Mutational analysis of a minibinder against a TIR domain-containing protein

The target is a TIR domain-containing protein from Pseudomonadota.

Target sequence: MAESLFRIQTRTQFHEALLAAIEEAAYGGWPELRLCDGDYADWPLGDRRFVAALERWVTSRRRLVLLASTFDDVARRHARWVAWRKPWSHVVECRVNEEASELPCLLHAPGNLHLELVDRTTYRGTVSRERSDLVRGREIFDAVLQRSMPAFPATTAGL

Starting binder sequence: GELSEEEIEEARELRESYAALLTFLARDIQALMRKLANSGGMSEEEKEAIKKALRAVIRVYAHRAEKYIEVSEKLS

Folding the sequences together gives this model.
Amino acid sequence: MAESLFRIQTRTQFHEALLAAIEEAAYGGWPELRLCDGDYADWPLGDRRFVAALERWVTSRRRLVLLASTFDDVARRHARWVAWRKPWSHVVECRVNEEASELPCLLHAPGNLHLELVDRTTYRGTVSRERSDLVRGREIFDAVLQRSMPAFPATTAGL
Amino acid sequence: GELSEEEIEEARELRESYAALLTFLARDIQALMRKLANSGGMSEEEKEAIKKALRAVIRVYAHRAEKYIEVSEKLS
Repeated sequence: MAESLFRIQTRTQFHEALLAAIEEAAYGGWPELRLCDGDYADWPLGDRRFVAALERWVTSRRRLVLLASTFDDVARRHARWVAWRKPWSHVVECRVNEEASELPCLLHAPGNLHLELVDRTTYRGTVSRERSDLVRGREIFDAVLQRSMPAFPATTAGL
Repeated sequence: GELSEEEIEEARELRESYAALLTFLARDIQALMRKLANSGGMSEEEKEAIKKALRAVIRVYAHRAEKYIEVSEKLS
């Protein structure tokens, strides 16, 4: 039961756990990935390995949702990801939620996996496949999603 | 020269991260194998879902094991 829980304790472990989750999604054909973080500044979105894993995962029938407080750091820091998602505008949905004082830091794959940081500054968090964590993770994401608005359009002419 | 003190420390951190992840994935593989071994009462759809999940985790495990070897070679 608790044996399917992985503890994240460092930035490197966080990055490698995120990458492993995307790779598993690609091999397993997971239909949906959900990401949430205030700004994604310390995420590996623009890393070659991360974008390559997303490219292996993505098809026209997949859904990738990013929730954030702002996409400024994604636009500024994660150029490879920004370029990668342009042809995938019908798969990749970016949304902003400015109402919450602090957004959770998580990756949620419905029915498959939930990864979250409890403390973003020390990179303490968990990866879980437990049913209760999957239900809770879906509910956390849905609550933030419900009060979000579309953001960060895929067009190069988008302001 | 070769690796700076900073690069060695980064490589050690990465190796530890791979080892932790590999341990987690190995436990997942064992759990999925047990689930499949006990799947006699499940539908064919459920059995196929378990097999698909098992294949996916095995592939992630193999990929990370290669990375662990690569970083270990840099440190030796």

All structures and binding outcomes here are computed predictions, untested by experiment.

1. The first variant is L21E+R59K. In the starting binder, L21 on helix 1 rests against target A20, and R59 on helix 2 lies against target Y27. The pair is predicted to be strongly deleterious and is not kept. The variant cannot be placed reliably on the target, so its contacts are unknown. Burying a carboxylate where a leucine sat is a plausible cost, although the two mutations are not tested separately.

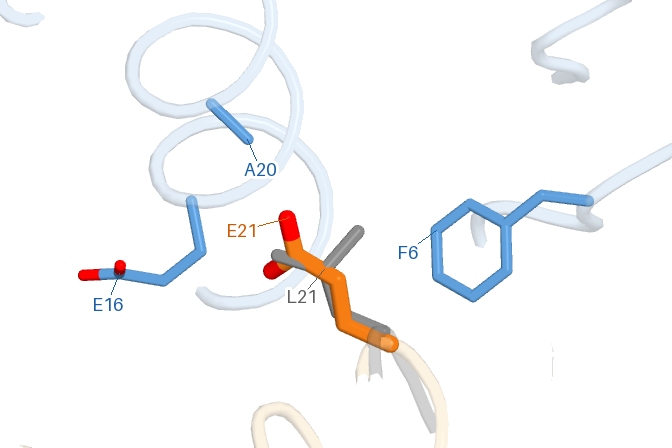
L21E overlaid on the parent pose, with the old side chain in gray, the new one in orange and target F6, E16 and A20 in blue. The close-ups each come from a single predicted structure, whose polar contacts are dashed; some don't hold up in repeat predictions, and the text doesn't count them.

2. V57A shortens a helix 2 residue that only grazes target E24 and R129. This variant is predicted to bind much worse, and the parent sequence stands. A57 has no stable target contact, binder V60 loses target A20, and binder L21 gains target E16 and A17. These shifts suggest that the valine helps position the helices despite its marginal direct contact.

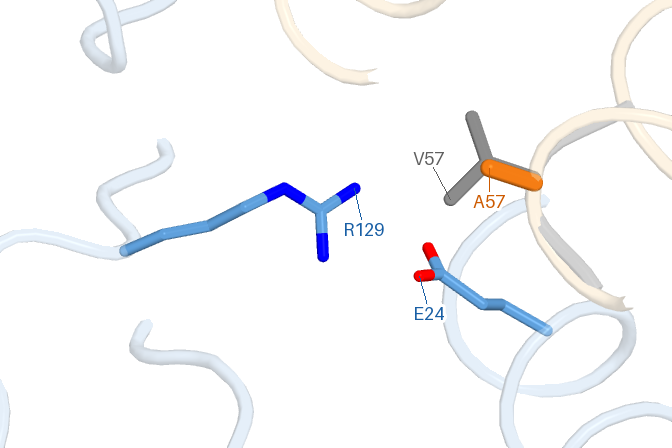
V57A with target E24 and R129.

3. S17G removes the helix 1 side chain that sits against target Q13. The mutation is predicted to be deleterious and is set aside. Glycine keeps only a faint contact with target Q13, while binder R27 picks up target E3. Lost packing and the low helix propensity of glycine could both contribute.

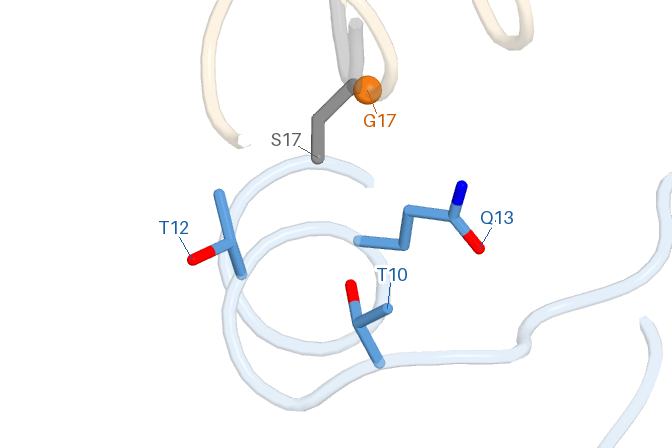
S17G with target T10, T12 and Q13.

4. Binder D28, on helix 1, lies against target R129 and forms a salt bridge with it. Its replacement in D28L is predicted to be strongly deleterious, so aspartate stays. No dependable bound arrangement emerges. A larger, wholly nonpolar side chain may be a poor neighbor for the charged arginine, but this variant does not show that the salt bridge itself is required.

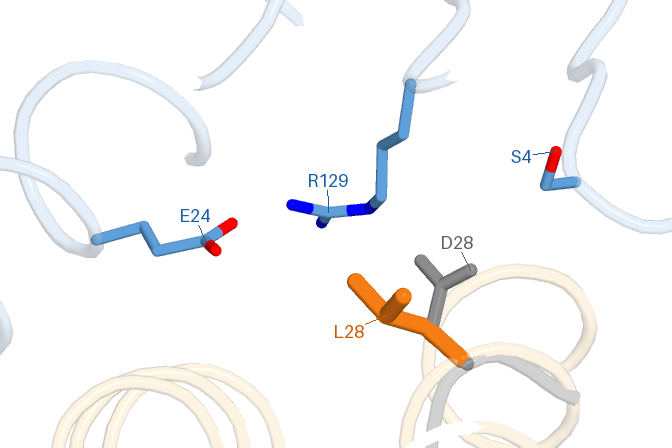
D28L overlaid on the parent pose, with target S4, E24 and R129.

5. E13K+L21F alters two helix 1 residues: E13, which brushes target T12, and L21, which contacts target A20. The variant is predicted to bind far worse and is discarded. K13 has no persistent partner, whereas F21 reaches target F6, A17 and A20. Meanwhile, binder L14 loses target E16 and binder A20 loses target F6. The bulkier ring may displace its neighbors from the surface, though the charge reversal could also be responsible.

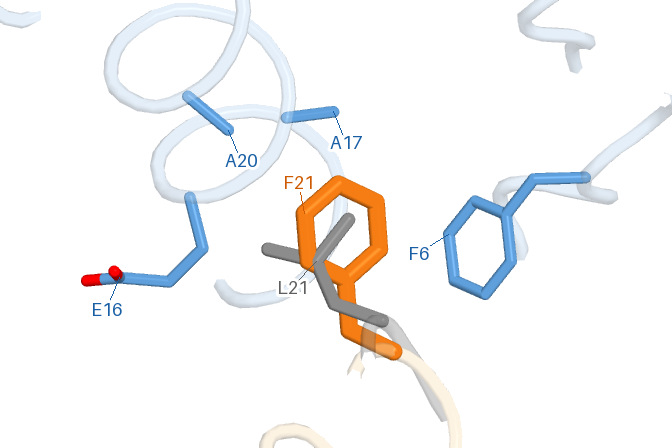
L21F with target F6, E16, A17 and A20.

6. R59M replaces the helix 2 arginine lying against target Y27. It is predicted to be beneficial, and this variant becomes the parent sequence. M59 contacts the same tyrosine, with no change in partners elsewhere. Methionine probably suits the aromatic ring because it offers a flexible nonpolar surface without a charge that needs solvation.

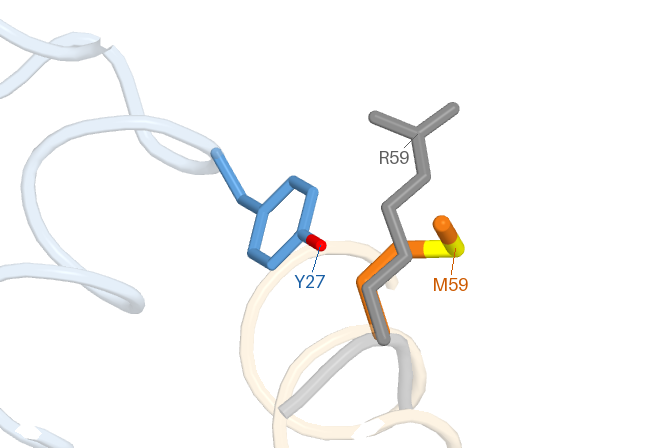
R59M with target Y27.

7. L25I moves the branch point of a helix 1 side chain that makes only glancing contact with target R129. The variant is predicted to bind much worse, and leucine is retained. I25 has no lasting target contact, and binder L21 shifts from target A20 to target F6 and E16. Branching next to the backbone may disturb helix packing, but the contacts do not readily explain so large an effect.

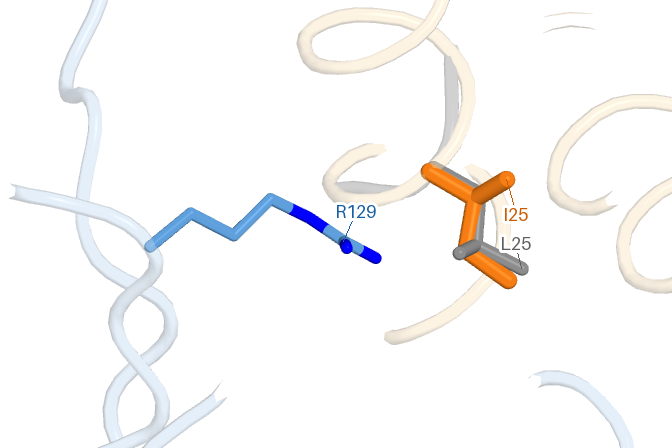
L25I with target R129.

8. F24Y adds a hydroxyl to the helix 1 ring that covers target S4, L5, F6 and V127. The mutation is predicted to be roughly neutral, leaving the parent sequence unchanged. Y24 keeps target S4, L5 and F6 and exchanges the contact with target V127 for a hydrogen bond to target R129. Binder L14 loses target E16, and binder L21 loses target A20. The new bond and the lost packing may offset each other.

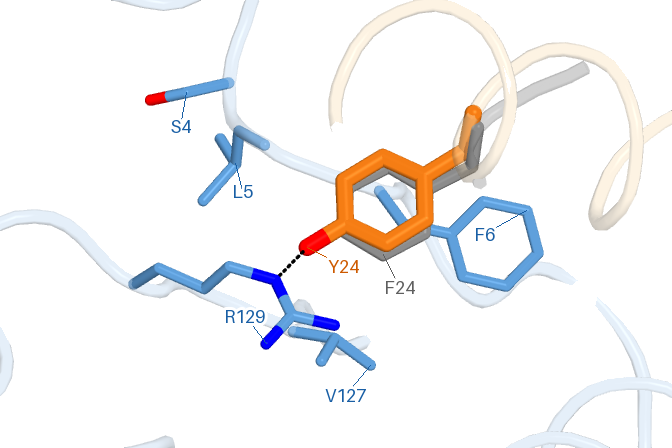
F24Y with target S4, L5, F6, V127 and R129.

9. R64W replaces a helix 2 arginine that forms salt bridges with target E16 and E23, hydrogen bonds to the backbone of target E16 and touches target L19 and A20. This mutation is predicted to be strongly deleterious and is dropped. W64 lies against target E16, L19 and E23 and hydrogen bonds to the last of these. However, binder L14 separates from target E16, and binder V60 from target A20. The rigid indole may be too bulky to let both helices settle.

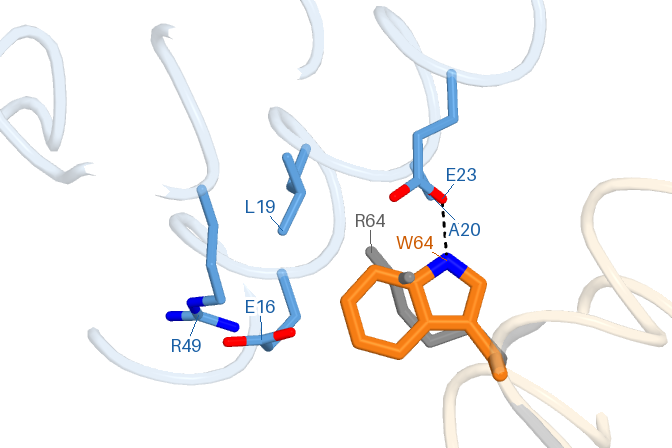
R64W with target E16, L19, A20, E23 and R49.

10. S17T+K52N changes S17 on helix 1, which contacts target Q13, and K52 on helix 2, which contacts target G28. The variant is predicted to bind better, and both mutations enter the parent sequence. T17 spans target T12, Q13 and E16, while N52 hydrogen bonds to the backbone of target G28. Binder L21 moves from target A20 to target F6 and E16, and binder R64 loses target L19. The added methyl group and the new hydrogen bond are both plausible sources of the gain, and neither is isolated.

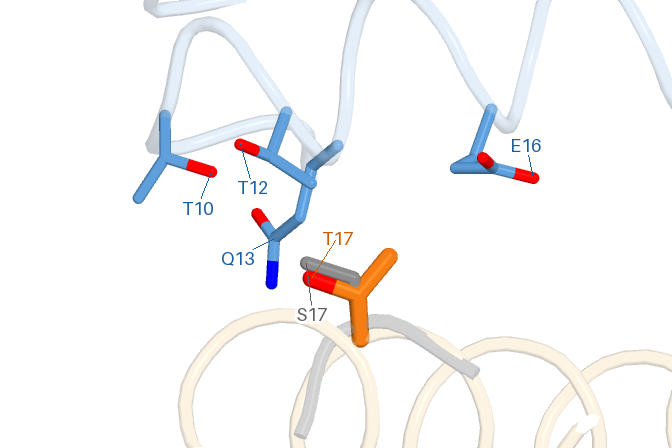
S17T with target T10, T12, Q13 and E16.

11. L21V shortens the helix 1 leucine now seated against target F6 and E16. The change is predicted to be strongly deleterious and is not adopted. Valine only skims those residues, probably because it lacks the reach. Together with the glutamate and phenylalanine variants, each of which carries a second mutation, this suggests a site closely matched to leucine.

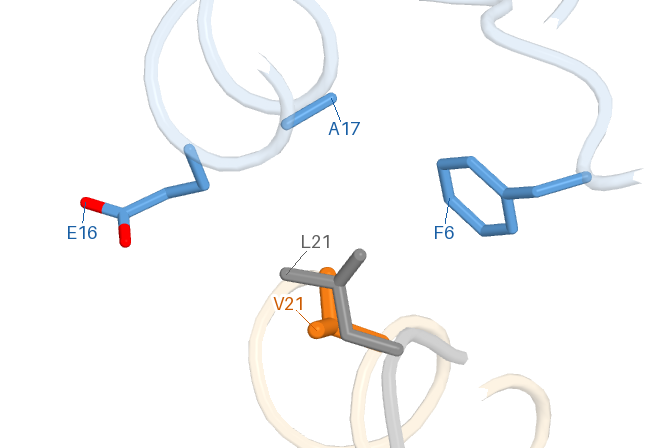
L21V with target F6, E16 and A17.

12. E13A+L14V trims adjacent helix 1 residues. In the parent sequence, E13 touches and hydrogen bonds to target T12, while L14 lightly contacts target T12 and E16. The double mutant is predicted to bind far worse, so neither change is kept. Neither new side chain engages the target consistently, and binder N52 loses its hydrogen bond to the backbone of target G28. Loosening this end of helix 1 may shift the whole binder, although the share of each mutation is unknown.

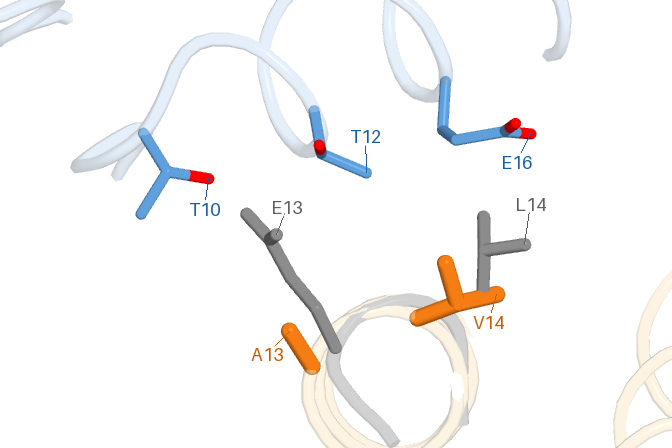
E13A+L14V with target T10, T12 and E16.

13. R64I replaces the helix 2 arginine that pairs with target E16 and E23, rests on target A20 and sits near the positively charged target R49. The mutation is predicted to be beneficial and is carried forward. I64 only grazes target A20. Binder L14 gains target T12 and binder H63 gains target E23, while binder V60 loses target A20. Relief of charge repulsion, without the bulk of tryptophan, may outweigh the lost salt bridges.

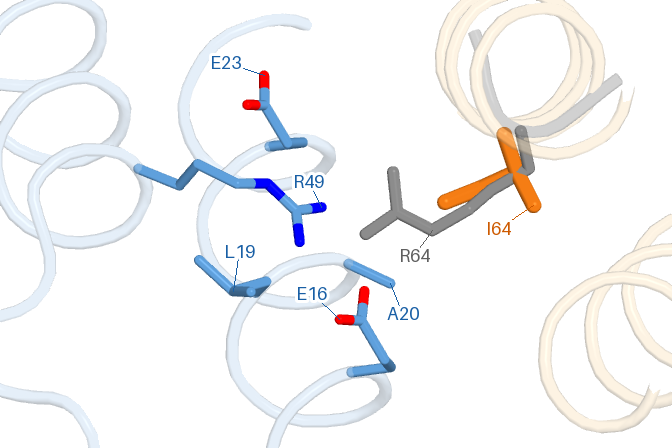
R64I with target E16, L19, A20, E23 and R49.

14. Y18E+L25I combines mutations at two helix 1 positions, where Y18 leans on target E16 and L25 just reaches target R129. This variant is predicted to bind much worse, and the parent sequence is retained. E18 places a negative charge near target E16, I25 has no stable contact, and binder L14 loses target T12, although binder H63 gains a hydrogen bond to target E23. The glutamates may repel each other, but L25I alone is predicted to be strongly deleterious in variant 7, so the cost of Y18E is uncertain.

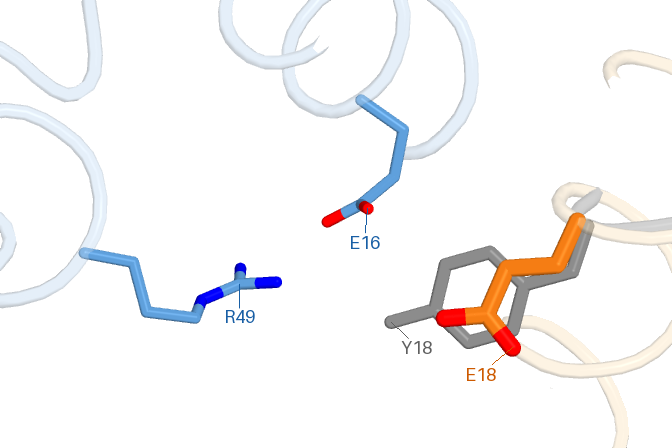
Y18E with target E16 and R49.

15. F24Y+D28T alters the helix 1 ring that covers target S4, L5 and F6, along with the aspartate that forms a salt bridge with target R129. Together they are predicted to be beneficial, giving a new parent sequence. Y24 preserves the ring contacts and hydrogen bonds to target R129, T28 rests against that arginine, and binder R34 gains a salt bridge with target E3. The tyrosine hydroxyl and a small polar threonine may compensate for the lost charge. Because F24Y alone is predicted to be neutral in an earlier background, the gain may come from D28T or from the combination.

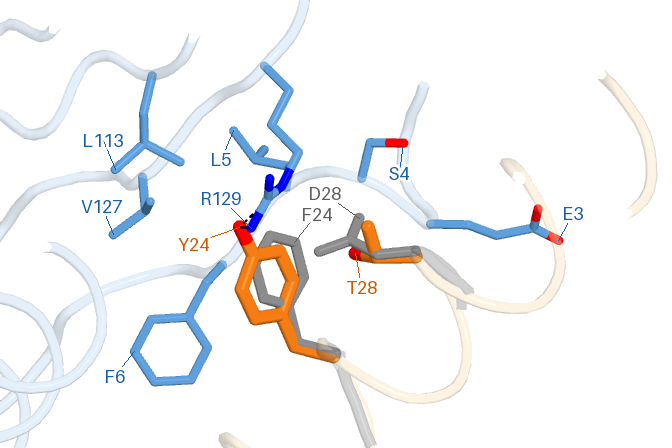
F24Y+D28T with target E3, S4, L5, F6 and R129.

16. Y24I puts an aliphatic side chain in place of the helix 1 tyrosine that lies across target S4, L5 and F6 and hydrogen bonds to target R129. The variant is predicted to bind far worse, and tyrosine is kept. Its placement on the target is too uncertain to assign contacts. Since phenylalanine and tyrosine are both accommodated, the likely problem is the loss of a broad, flat ring.

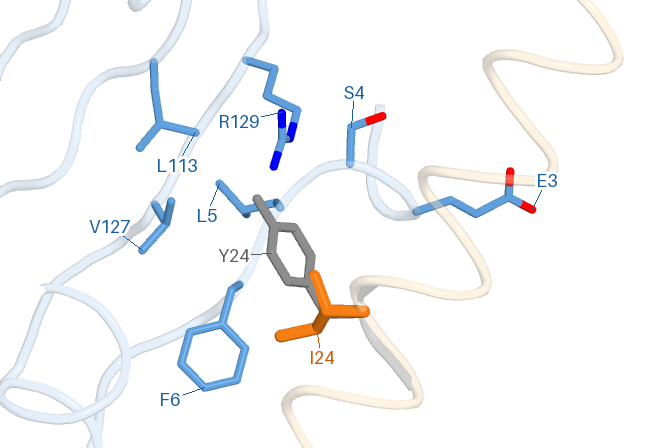
Y24I overlaid on the parent pose, with target S4, L5, F6, V127 and R129.

The best design overall is variant 15, which carries S17T+F24Y+D28T+K52N+R59M+R64I. It is predicted to bind far better than the starting binder, and its interface is modelled with confidence.

Final binder sequence: GELSEEEIEEARELRETYAALLTYLARTIQALMRKLANSGGMSEEEKEAIKNALRAVIMVYAHIAEKYIEVSEKLS

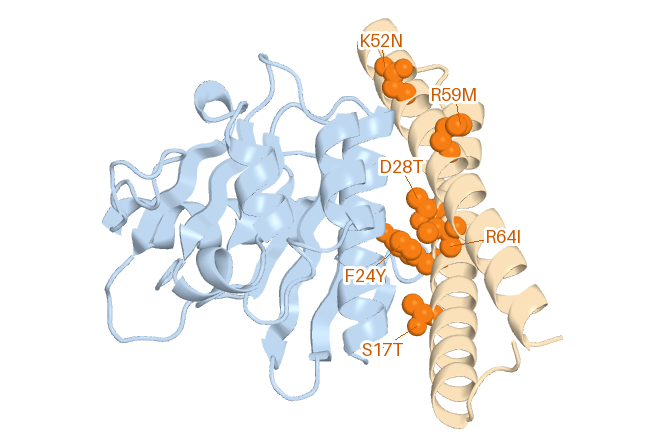
The final complex, with the target in pale blue, the binder in pale orange and side chains that differ from the start as orange spheres.

The predictions favor a binder whose first helix presents an aromatic ring at position 24 to target S4, L5 and F6, and a leucine at position 21 to target F6 and E16. Target R129 appears to prefer polar neighbors, such as binder Y24 with T28, and does not require a salt bridge. Binder E13, L14, T17 and Y18 cover the target helix bearing T12, Q13 and E16, while binder R34 pairs with target E3.

On helix 2, the favored surface is largely uncharged. Binder A56, M59 and V60 gather around target Y27, with V60 also reaching target A20, E23 and E24, and binder H63 meets target E23. Position 64, near target R49, favors a moderately sized neutral residue over arginine or tryptophan. Binder N52 is retained, but its hydrogen bond is not among the final contacts.

The predictions argue against glycine at binder position 17, a shorter side chain at 21, loss of the ring at 24 and leucine at 28. Paired mutations suggest, less firmly, avoiding acidic residues at 18 and 21, extra bulk at 21 and truncation at 13 and 14. They also favor preserving binder L25 and V57, where conservative changes carry large predicted penalties even though these residues scarcely meet the target.